# Designing a minibinder against an HxlR family transcriptional regulator

The target, an HxlR family transcriptional regulator from an unclassified Paraburkholderia (possibly one domain of it): MDHTTLMVTEPNRHPKTSYTGTTSERDTFARDVLERVTSKWPLKVLQVVAETDQPLRFSRVHEQVDGISQKMLSQTLRMLEKEGLVTRTVFAQIPPRVEYEATKLGRDLLGEIVPVCRWIAARESAFVAARATFSCPTKPSES

The starting design, a 65-residue minibinder: SDKKDAIMDMMFILDTAEFNYKDAVKAAAEENPDEDAEERVEKARKDYLDQIAKNKEVLKELLAQ

Here is the predicted structure of the unmutated complex.
Amino acid sequence: MDHTTLMVTEPNRHPKTSYTGTTSERDTFARDVLERVTSKWPLKVLQVVAETDQPLRFSRVHEQVDGISQKMLSQTLRMLEKEGLVTRTVFAQIPPRVEYEATKLGRDLLGEIVPVCRWIAARESAFVAARATFSCPTKPSES
Amino acid sequence: SDKKDAIMDMMFILDTAEFNYKDAVKAAAEENPDEDAEERVEKARKDYLDQIAKNKEVLKELLAQ
């Protein structure tokens, strides 16, 4: 199983823009988004926000993501908002209220990522066994 | 719980305004800044300062209870 290439361009057509351009460029874009979203905090935060249909306040998200600092949660929510995976609603009341909600894009992306995570978790013993075999030095002796 | 939630929310509104201001300043300092870069810096600066003032007033009211 070598490189996965997205075949998105049609042969013999002049491309409209280079930004949507080559298969290699689309693979690079997809990897970049995936790496950002599946890193330690963004995936967990997105899962928490998407678990309920009701919008959540910052403090409620903070309580549900163990170990995240307030600063890190702020940065994470801002990145998810920039990627279009959550929305922030600011109610101009006194005192102010801020709520977060997963977008359809965010829920759809989770629907693609979470099954992969579950597949891996269900096979933990297989991955552990493979690592243990690889870690053992095998030095062929004079046979 | 209500006071803690409100304080956290207004601190995040302020944190976002600060980020936007610093980001606008960075963009204006780039090699080829956008024609509107200075205007965006001034708007972001005003929004940030306004939010500081708003947070001060709200905090005074919350703590006076």

The site on the target combines a nonpolar surface, made of Phe58, Val90, Pro95, Pro96 and Val98, with polar residues such as Ser59 and Ser74 and many basic ones, including Arg57, Lys71, Arg78 and Arg88. The binder lays its first helix across this site, while Val58 on its second helix rests against the target's Pro95. All structures and binding effects here are computed rather than measured, and could be mistaken.

## 1. Thr16Val

Does Thr16Val compromise binding?

Result: It doesn't; predicted binding strengthens, and this variant becomes the best design so far. The binder's Thr16 hydrogen bonds to the target's Arg88, whereas valine, similar in shape but lacking the hydroxyl, only grazes Arg78 and Arg88.

Elsewhere, the binder's Asp5 and Asp9 settle against target Arg57 and its Met11 meets target Gln70, although its Asp15 loses a salt bridge to Arg78. The gain may come from how the whole helix sits more than from valine's own contacts.

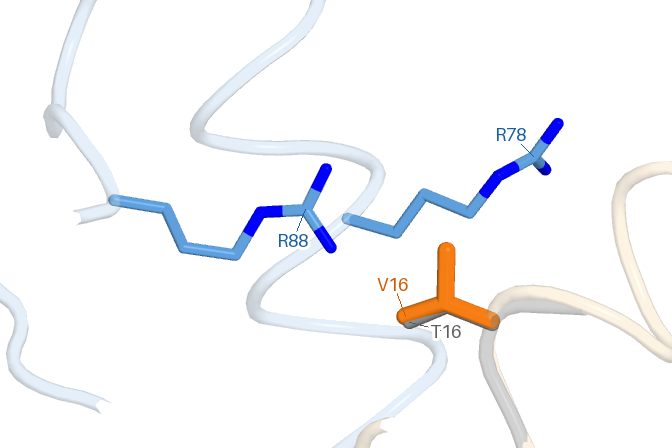
Thr16Val near target Arg78 and Arg88, with the old binder laid onto the new pose, the old side chain in gray, the new one in orange and target residues in blue. Each close-up shows one of several predicted models, with close polar atoms joined by dashes; a bond that most other predictions lack is treated as absent in the text.

## 2. Phe12Tyr and Asp34Gly

What is the binding outcome of Phe12Tyr with Asp34Gly?

Result: Impaired binding is predicted, and the pair is dropped. The binder's Phe12 nestles among target Phe58, Ser74, Arg88, Val98 and Tyr100, while its loop residue Asp34 has no lasting contact with the target. The variant cannot be placed reliably. The added hydroxyl may crowd the pocket, or glycine may loosen the loop; the effects cannot be separated.

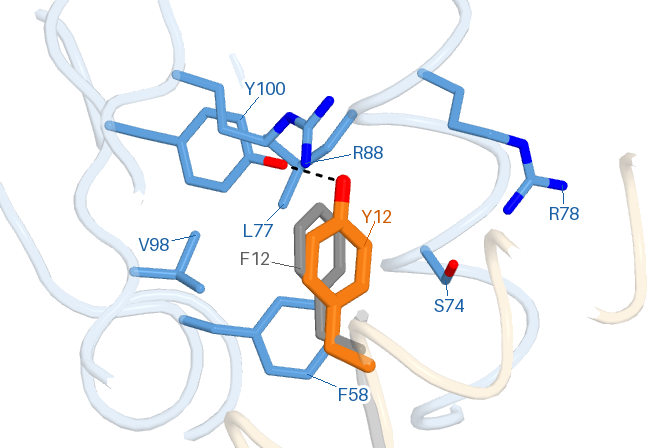
Phe12Tyr among target residues including Phe58, Ser74, Arg88, Val98 and Tyr100.

## 3. Arg40Lys

Arg40Lys: good idea or bad idea for binding?

Result: Neither, really. Predicted binding holds steady, and Arg40 stays. This position on the binder's second helix makes no consistent contact with the target in either form, and the substitution preserves its positive charge, which probably explains why so little changes.

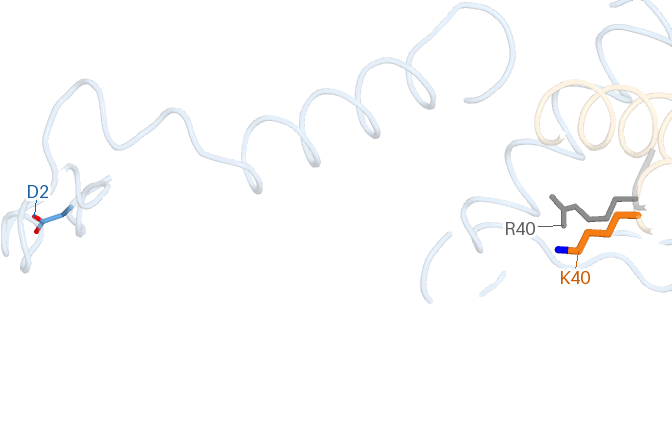
Arg40Lys, shown with the target's Asp2.

## 4. Phe19Asn and Pro33Gln

Do Phe19Asn and Pro33Gln together compromise binding?

Result: Yes, modelled binding is compromised, and neither is kept. Phe19, on the binder's first helix, lies against target Lys71, Ser74, Gln75 and Arg78. Small, polar asparagine would probably cover less of that surface, but no trustworthy bound structure emerges to show it. The binder's Pro33 has no stable target contact, though replacing it could alter its loop.

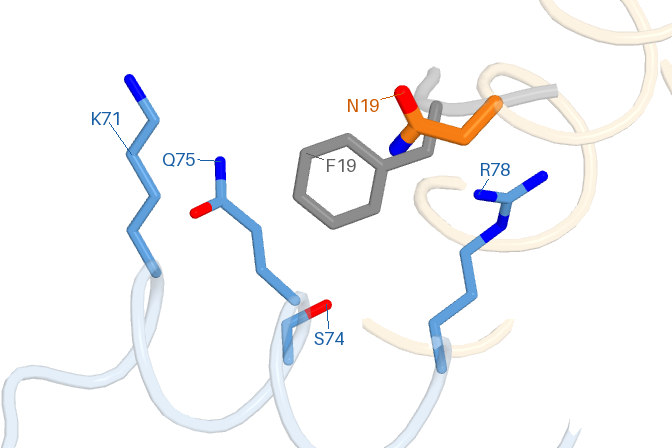
Phe19Asn beside target Lys71, Ser74, Gln75 and Arg78.

## 5. Phe19Met

How would you characterise the binding outcome of Phe19Met?

Result: Essentially unchanged binding is predicted, so Phe19 remains. Methionine keeps the contacts with target Ser74, Gln75 and Arg78 and gives up the one with Lys71. An aromatic ring therefore seems dispensable here: a flexible nonpolar chain can also lie along the carbon-rich stems of long polar side chains.

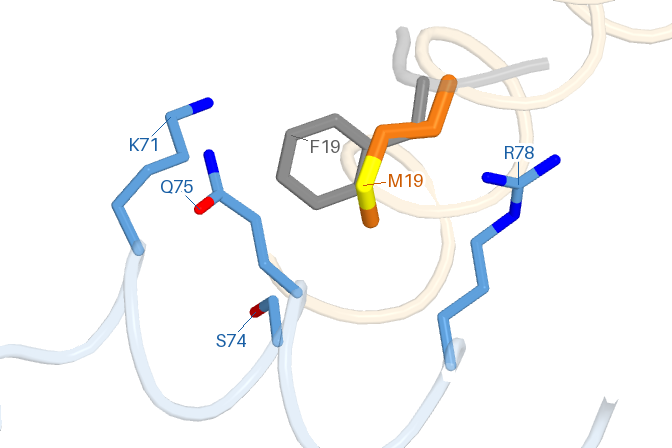
Phe19Met with the target's Lys71, Ser74, Gln75 and Arg78.

## 6. Phe19Lys and Val58Ile

Is Phe19Lys with Val58Ile a good or bad idea for binding?

Result: Bad idea by the prediction; binding drops sharply, and both are discarded. The modelling finds no dependable arrangement for the complex. Lysine would put a positive charge where the binder's Phe19 meets target Lys71 and Arg78, so repulsion is plausible. The larger isoleucine could also disturb the fit of binder position 58 against target Pro95.

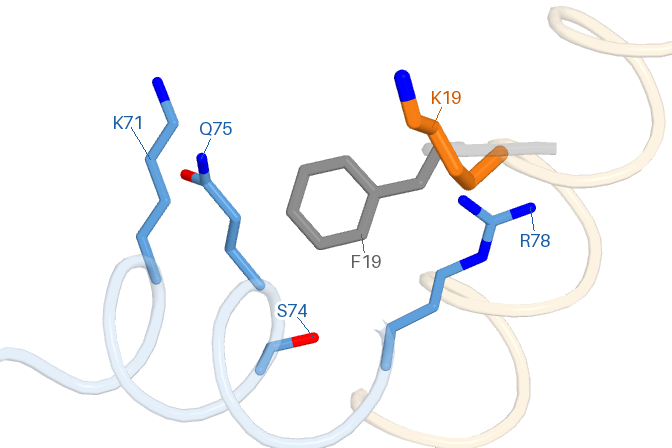
Phe19Lys alongside target Lys71, Ser74, Gln75 and Arg78.

## 7. Met8Arg

Does Met8Arg weaken binding?

Result: Yes, predicted binding is severely weakened, and Met8 stays. This methionine on the binder's first helix fits against target Phe58, Ser59 and His62. With arginine, the binder's placement becomes uncertain. A likely reason is the cost of pushing a charged group into a partly nonpolar patch on an already basic surface.

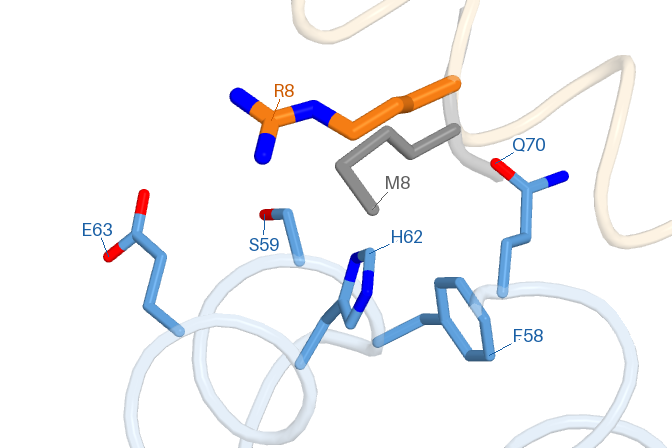
Met8Arg near target Phe58, Ser59, His62, Glu63 and Gln70.

## 8. Phe12Met and Ile13Leu

What happens to binding with Phe12Met and Ile13Leu?

Result: Greatly improved binding is predicted, and both substitutions join Val16 in the best design so far. The binder's Met12 retains phenylalanine's contacts with target Phe58, Arg88, Val98 and Tyr100, but not Ser74. Its Leu13 still touches target Pro96 and Val98 and now reaches Val90 too.

Methionine may adapt to the pocket more easily than a rigid ring, and leucine's branching, farther from the backbone, may suit the nonpolar strand surface. Neither can take the credit alone.

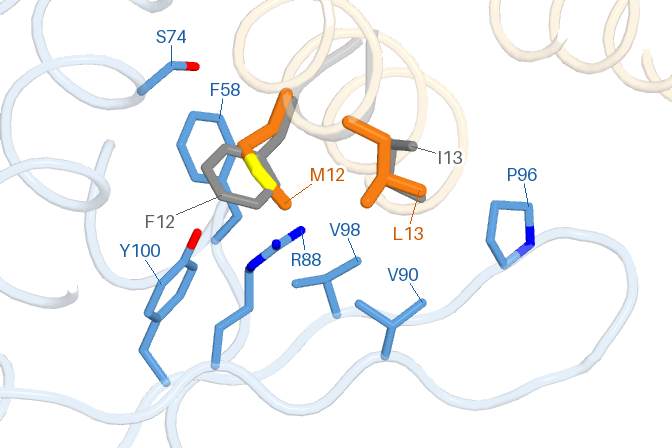
Phe12Met and Ile13Leu with target Phe58, Ser74, Arg88, Val90, Pro96, Val98 and Tyr100.

## 9. Met10Tyr and Phe19Tyr

Met10Tyr plus Phe19Tyr: good or bad for binding?

Result: Bad; computed binding falls steeply, and the pair is not carried forward. The binder's Tyr10 touches target Pro96 as methionine does, but its Tyr19 keeps only target Gln75 and Arg78. Binder Asp15 also slips off target Lys71, and binder Val58 off target Pro95. Either tyrosine could be nudging the binder out of position.

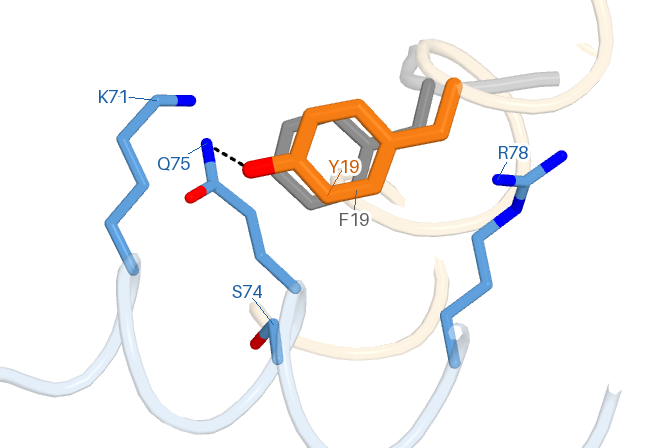
Phe19Tyr next to target Lys71, Ser74, Gln75 and Arg78.

## 10. Asn20Phe

Is binding compromised by Asn20Phe?

Result: Yes, heavily so in the prediction, and Asn20 is retained. This first-helix asparagine hydrogen bonds to target Arg78, while phenylalanine finds no regular partner. The binder's Phe19 loses contact with target Lys71 and Ser74, and its Asp15 leaves Lys71 while gaining a salt bridge to Arg78. The hydrogen bond may help hold this stretch of helix in place.

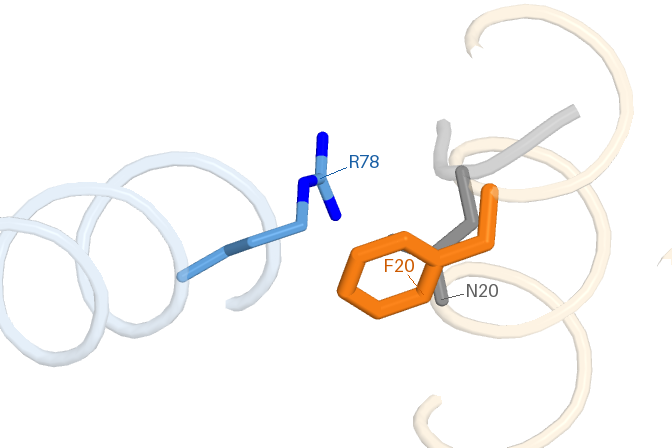
Asn20Phe and the target's Arg78.

## 11. Ala6Met

How does binding fare with Ala6Met?

Result: Binding is predicted to be impaired, so Ala6 stays. Both side chains touch Pro95 in the target's loop, but with methionine here the binder's Met10, a helical turn away, loses target Pro96. A small residue at binder position 6 probably lets the helix approach the loop more closely.

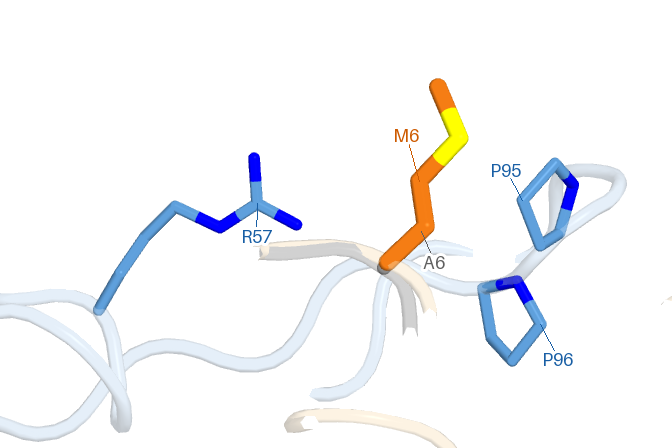
Ala6Met near target Arg57, Pro95 and Pro96.

## 12. Leu13Ile and Phe19Glu

Leu13Ile with Phe19Glu: a good move or a bad one for binding?

Result: A bad one, as modelled; binding drops a long way, and neither is adopted. Returning to isoleucine removes the contact with target Val90. Glutamate touches only Arg78 of Phe19's target partners, and binder Asp15 parts from target Lys71. Although glutamate complements the local charge, no salt bridge appears, and lost packing at both positions may contribute.

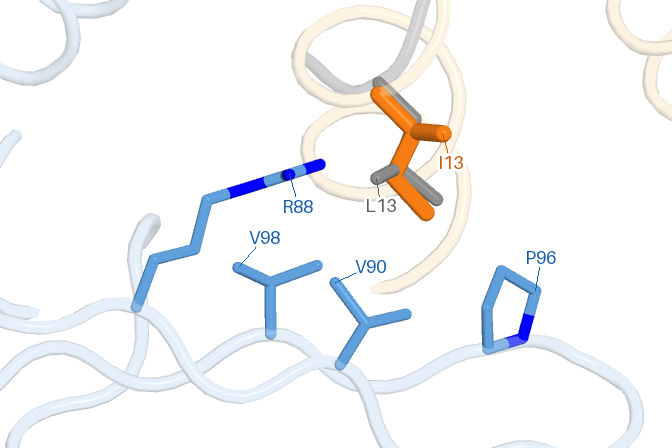
Leu13Ile beside target Arg88, Val90, Pro96 and Val98.

## 13. Glu18Gln and Phe19Trp

Do Glu18Gln and Phe19Trp compromise binding?

Result: Yes, expected binding is much weaker, and both are set aside. The binder's Glu18 forms a salt bridge with target Lys71, which neutral glutamine merely brushes. Tryptophan keeps target Gln75 and Arg78 but loses Lys71 and Ser74, and binder Asp15 also loses Lys71. The hold on that lysine seems to loosen, whether through the missing charge, the bulkier ring or both.

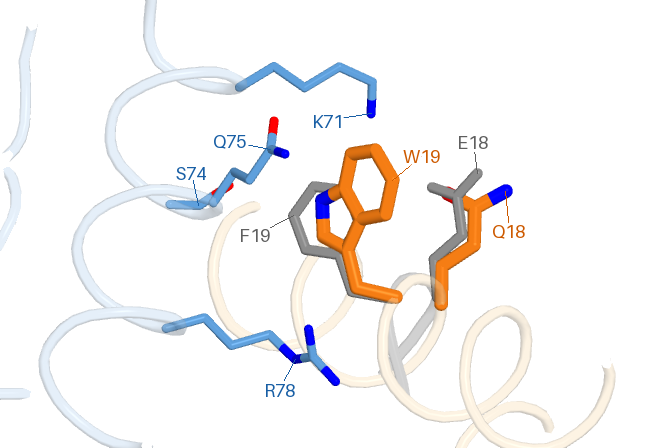
Phe19Trp and Glu18Gln with target Lys71, Ser74, Gln75 and Arg78.

## 14. Asp15Ala

What is the binding outcome of Asp15Ala?

Result: Strongly impaired binding is predicted, and Asp15 stays. Midway along the binder's first helix, aspartate lies against target Lys71 and hydrogen bonds to Ser74; alanine hardly reaches that serine. The binder's Lys22 also ends up near the target's like-charged Lys71. The aspartate probably supplies both a polar anchor and local charge balance.

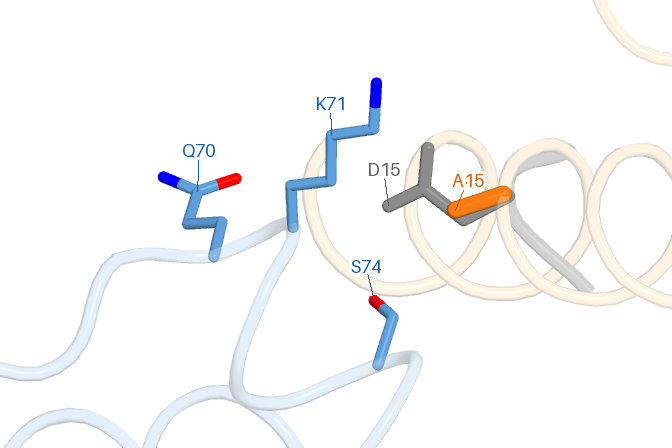
Asp15Ala near target Gln70, Lys71 and Ser74.

## 15. Asp5Glu and Met10Phe

Are Asp5Glu and Met10Phe a good or bad idea for binding?

Result: Bad idea; predicted affinity drops, and the pair is left behind. The binder's Glu5 preserves aspartate's hydrogen bond to target Ser59 and salt bridge to Arg60, and adds a salt bridge to Arg57. Its Phe10 still meets target Pro96, which binder Val58 now touches as well. These contacts do not explain the decline.

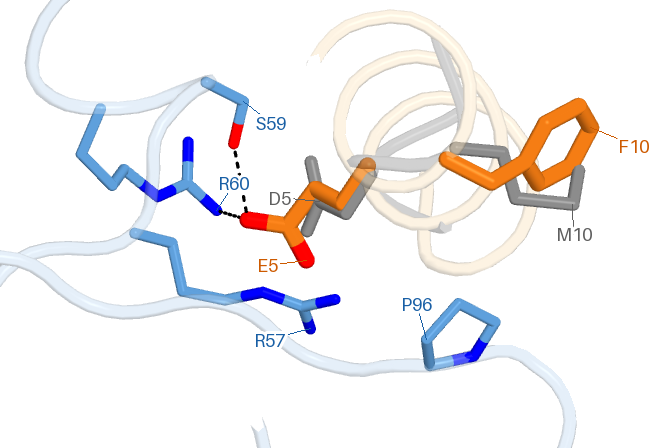
Asp5Glu and Met10Phe with target Arg57, Ser59, Arg60 and Pro96.

## 16. Met12Asn

Does Met12Asn compromise binding?

Result: It doesn't; modelled binding strengthens, and Asn12 joins Leu13 and Val16 in the best design so far. Methionine leans on target Phe58, Arg88, Val98 and Tyr100. Asparagine stays against Phe58 and forms hydrogen bonds with target Ser74, Arg88 and Tyr100. Although this pocket accepts nonpolar side chains, its lining offers polar groups, and a compact amide appears well placed to satisfy them.

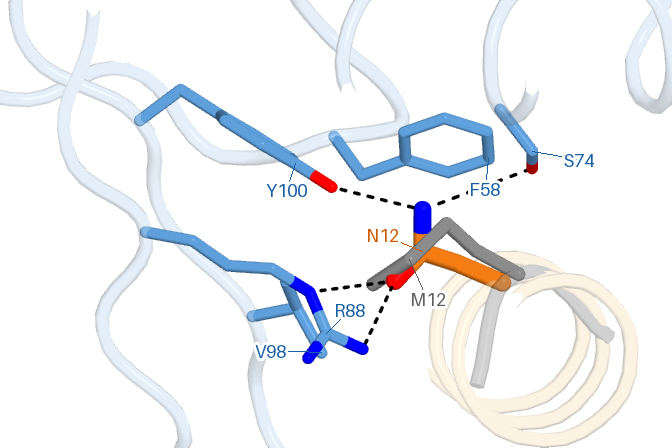
Met12Asn among target Phe58, Ser74, Arg88, Val98 and Tyr100.

## 17. Leu13Tyr

How would you characterise the effect of Leu13Tyr on binding?

Result: Computed binding is impaired, so Leu13 remains. Tyrosine keeps leucine's contacts with target Val90, Pro96 and Val98 and adds a hydrogen bond to the backbone of target Arg97, while binder Asn12 gains contact with Val98. The contacts alone do not account for the loss; accommodating the larger ring may carry a cost.

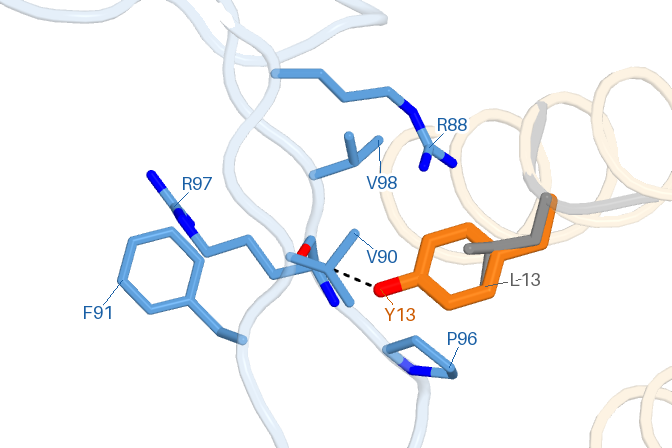
Leu13Tyr beside target residues including Val90, Pro96, Arg97 and Val98.

## 18. Met11Leu

Met11Leu: good idea or bad idea for binding?

Result: Neither; predicted binding stays about level, and Met11 is kept. Both side chains reach from the binder's first helix to target Gln70, suggesting that either medium-sized nonpolar residue can serve here.

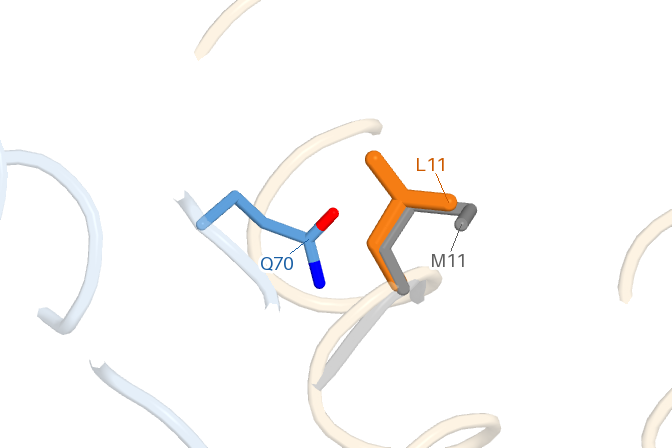
Met11Leu and the target's Gln70.

## The resulting design

The best design overall is variant 16: SDKKDAIMDMMNLLDVAEFNYKDAVKAAAEENPDEDAEERVEKARKDYLDQIAKNKEVLKELLAQ

It differs from the start by Phe12Asn, Ile13Leu and Thr16Val. Its predicted binding is far better than the starting design's, and its interface is modelled with confidence.

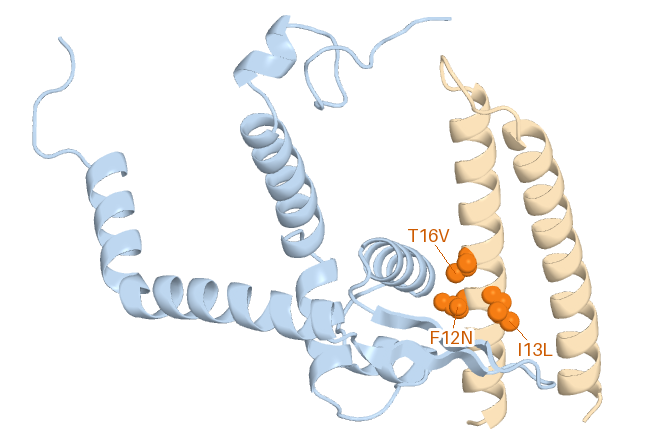
The whole final complex, with the target in pale blue, the binder in pale orange and the side chains changed by Phe12Asn, Ile13Leu and Thr16Val as orange spheres.

## What does this target want from a binder?

The predictions favor a helix that matches each part of a mixed surface. At its centre, they prefer asparagine at binder position 12, hydrogen bonded to target Ser74, Arg88 and Tyr100, and valine over threonine at 16. Nonpolar packing comes from binder Met8 against target Phe58, binder Leu13 against target Val90, Pro96 and Val98, and a small binder Ala6 beside target Pro95. Binder position 19 accepts phenylalanine or methionine, and position 11 methionine or leucine.

Around these, the favored design meets the basic site with acidic and polar side chains. The binder's Asp15 and Asn20 have the clearest support, since replacing either alone greatly weakens predicted binding. Its Asp5, Asp9, Glu18 and Asp23 form modelled salt bridges, though their individual worth is untested.

The predictions argue against arginine at binder position 8, alanine at 15 and the bulkier residues tried at 6, 13 and 20. Variants with polar, charged or larger aromatic residues at 19 also fare poorly, though each carries a second substitution. Extra contacts alone do not ensure better predicted binding; side chains that fit while preserving their neighbors' contacts appear the safer choice.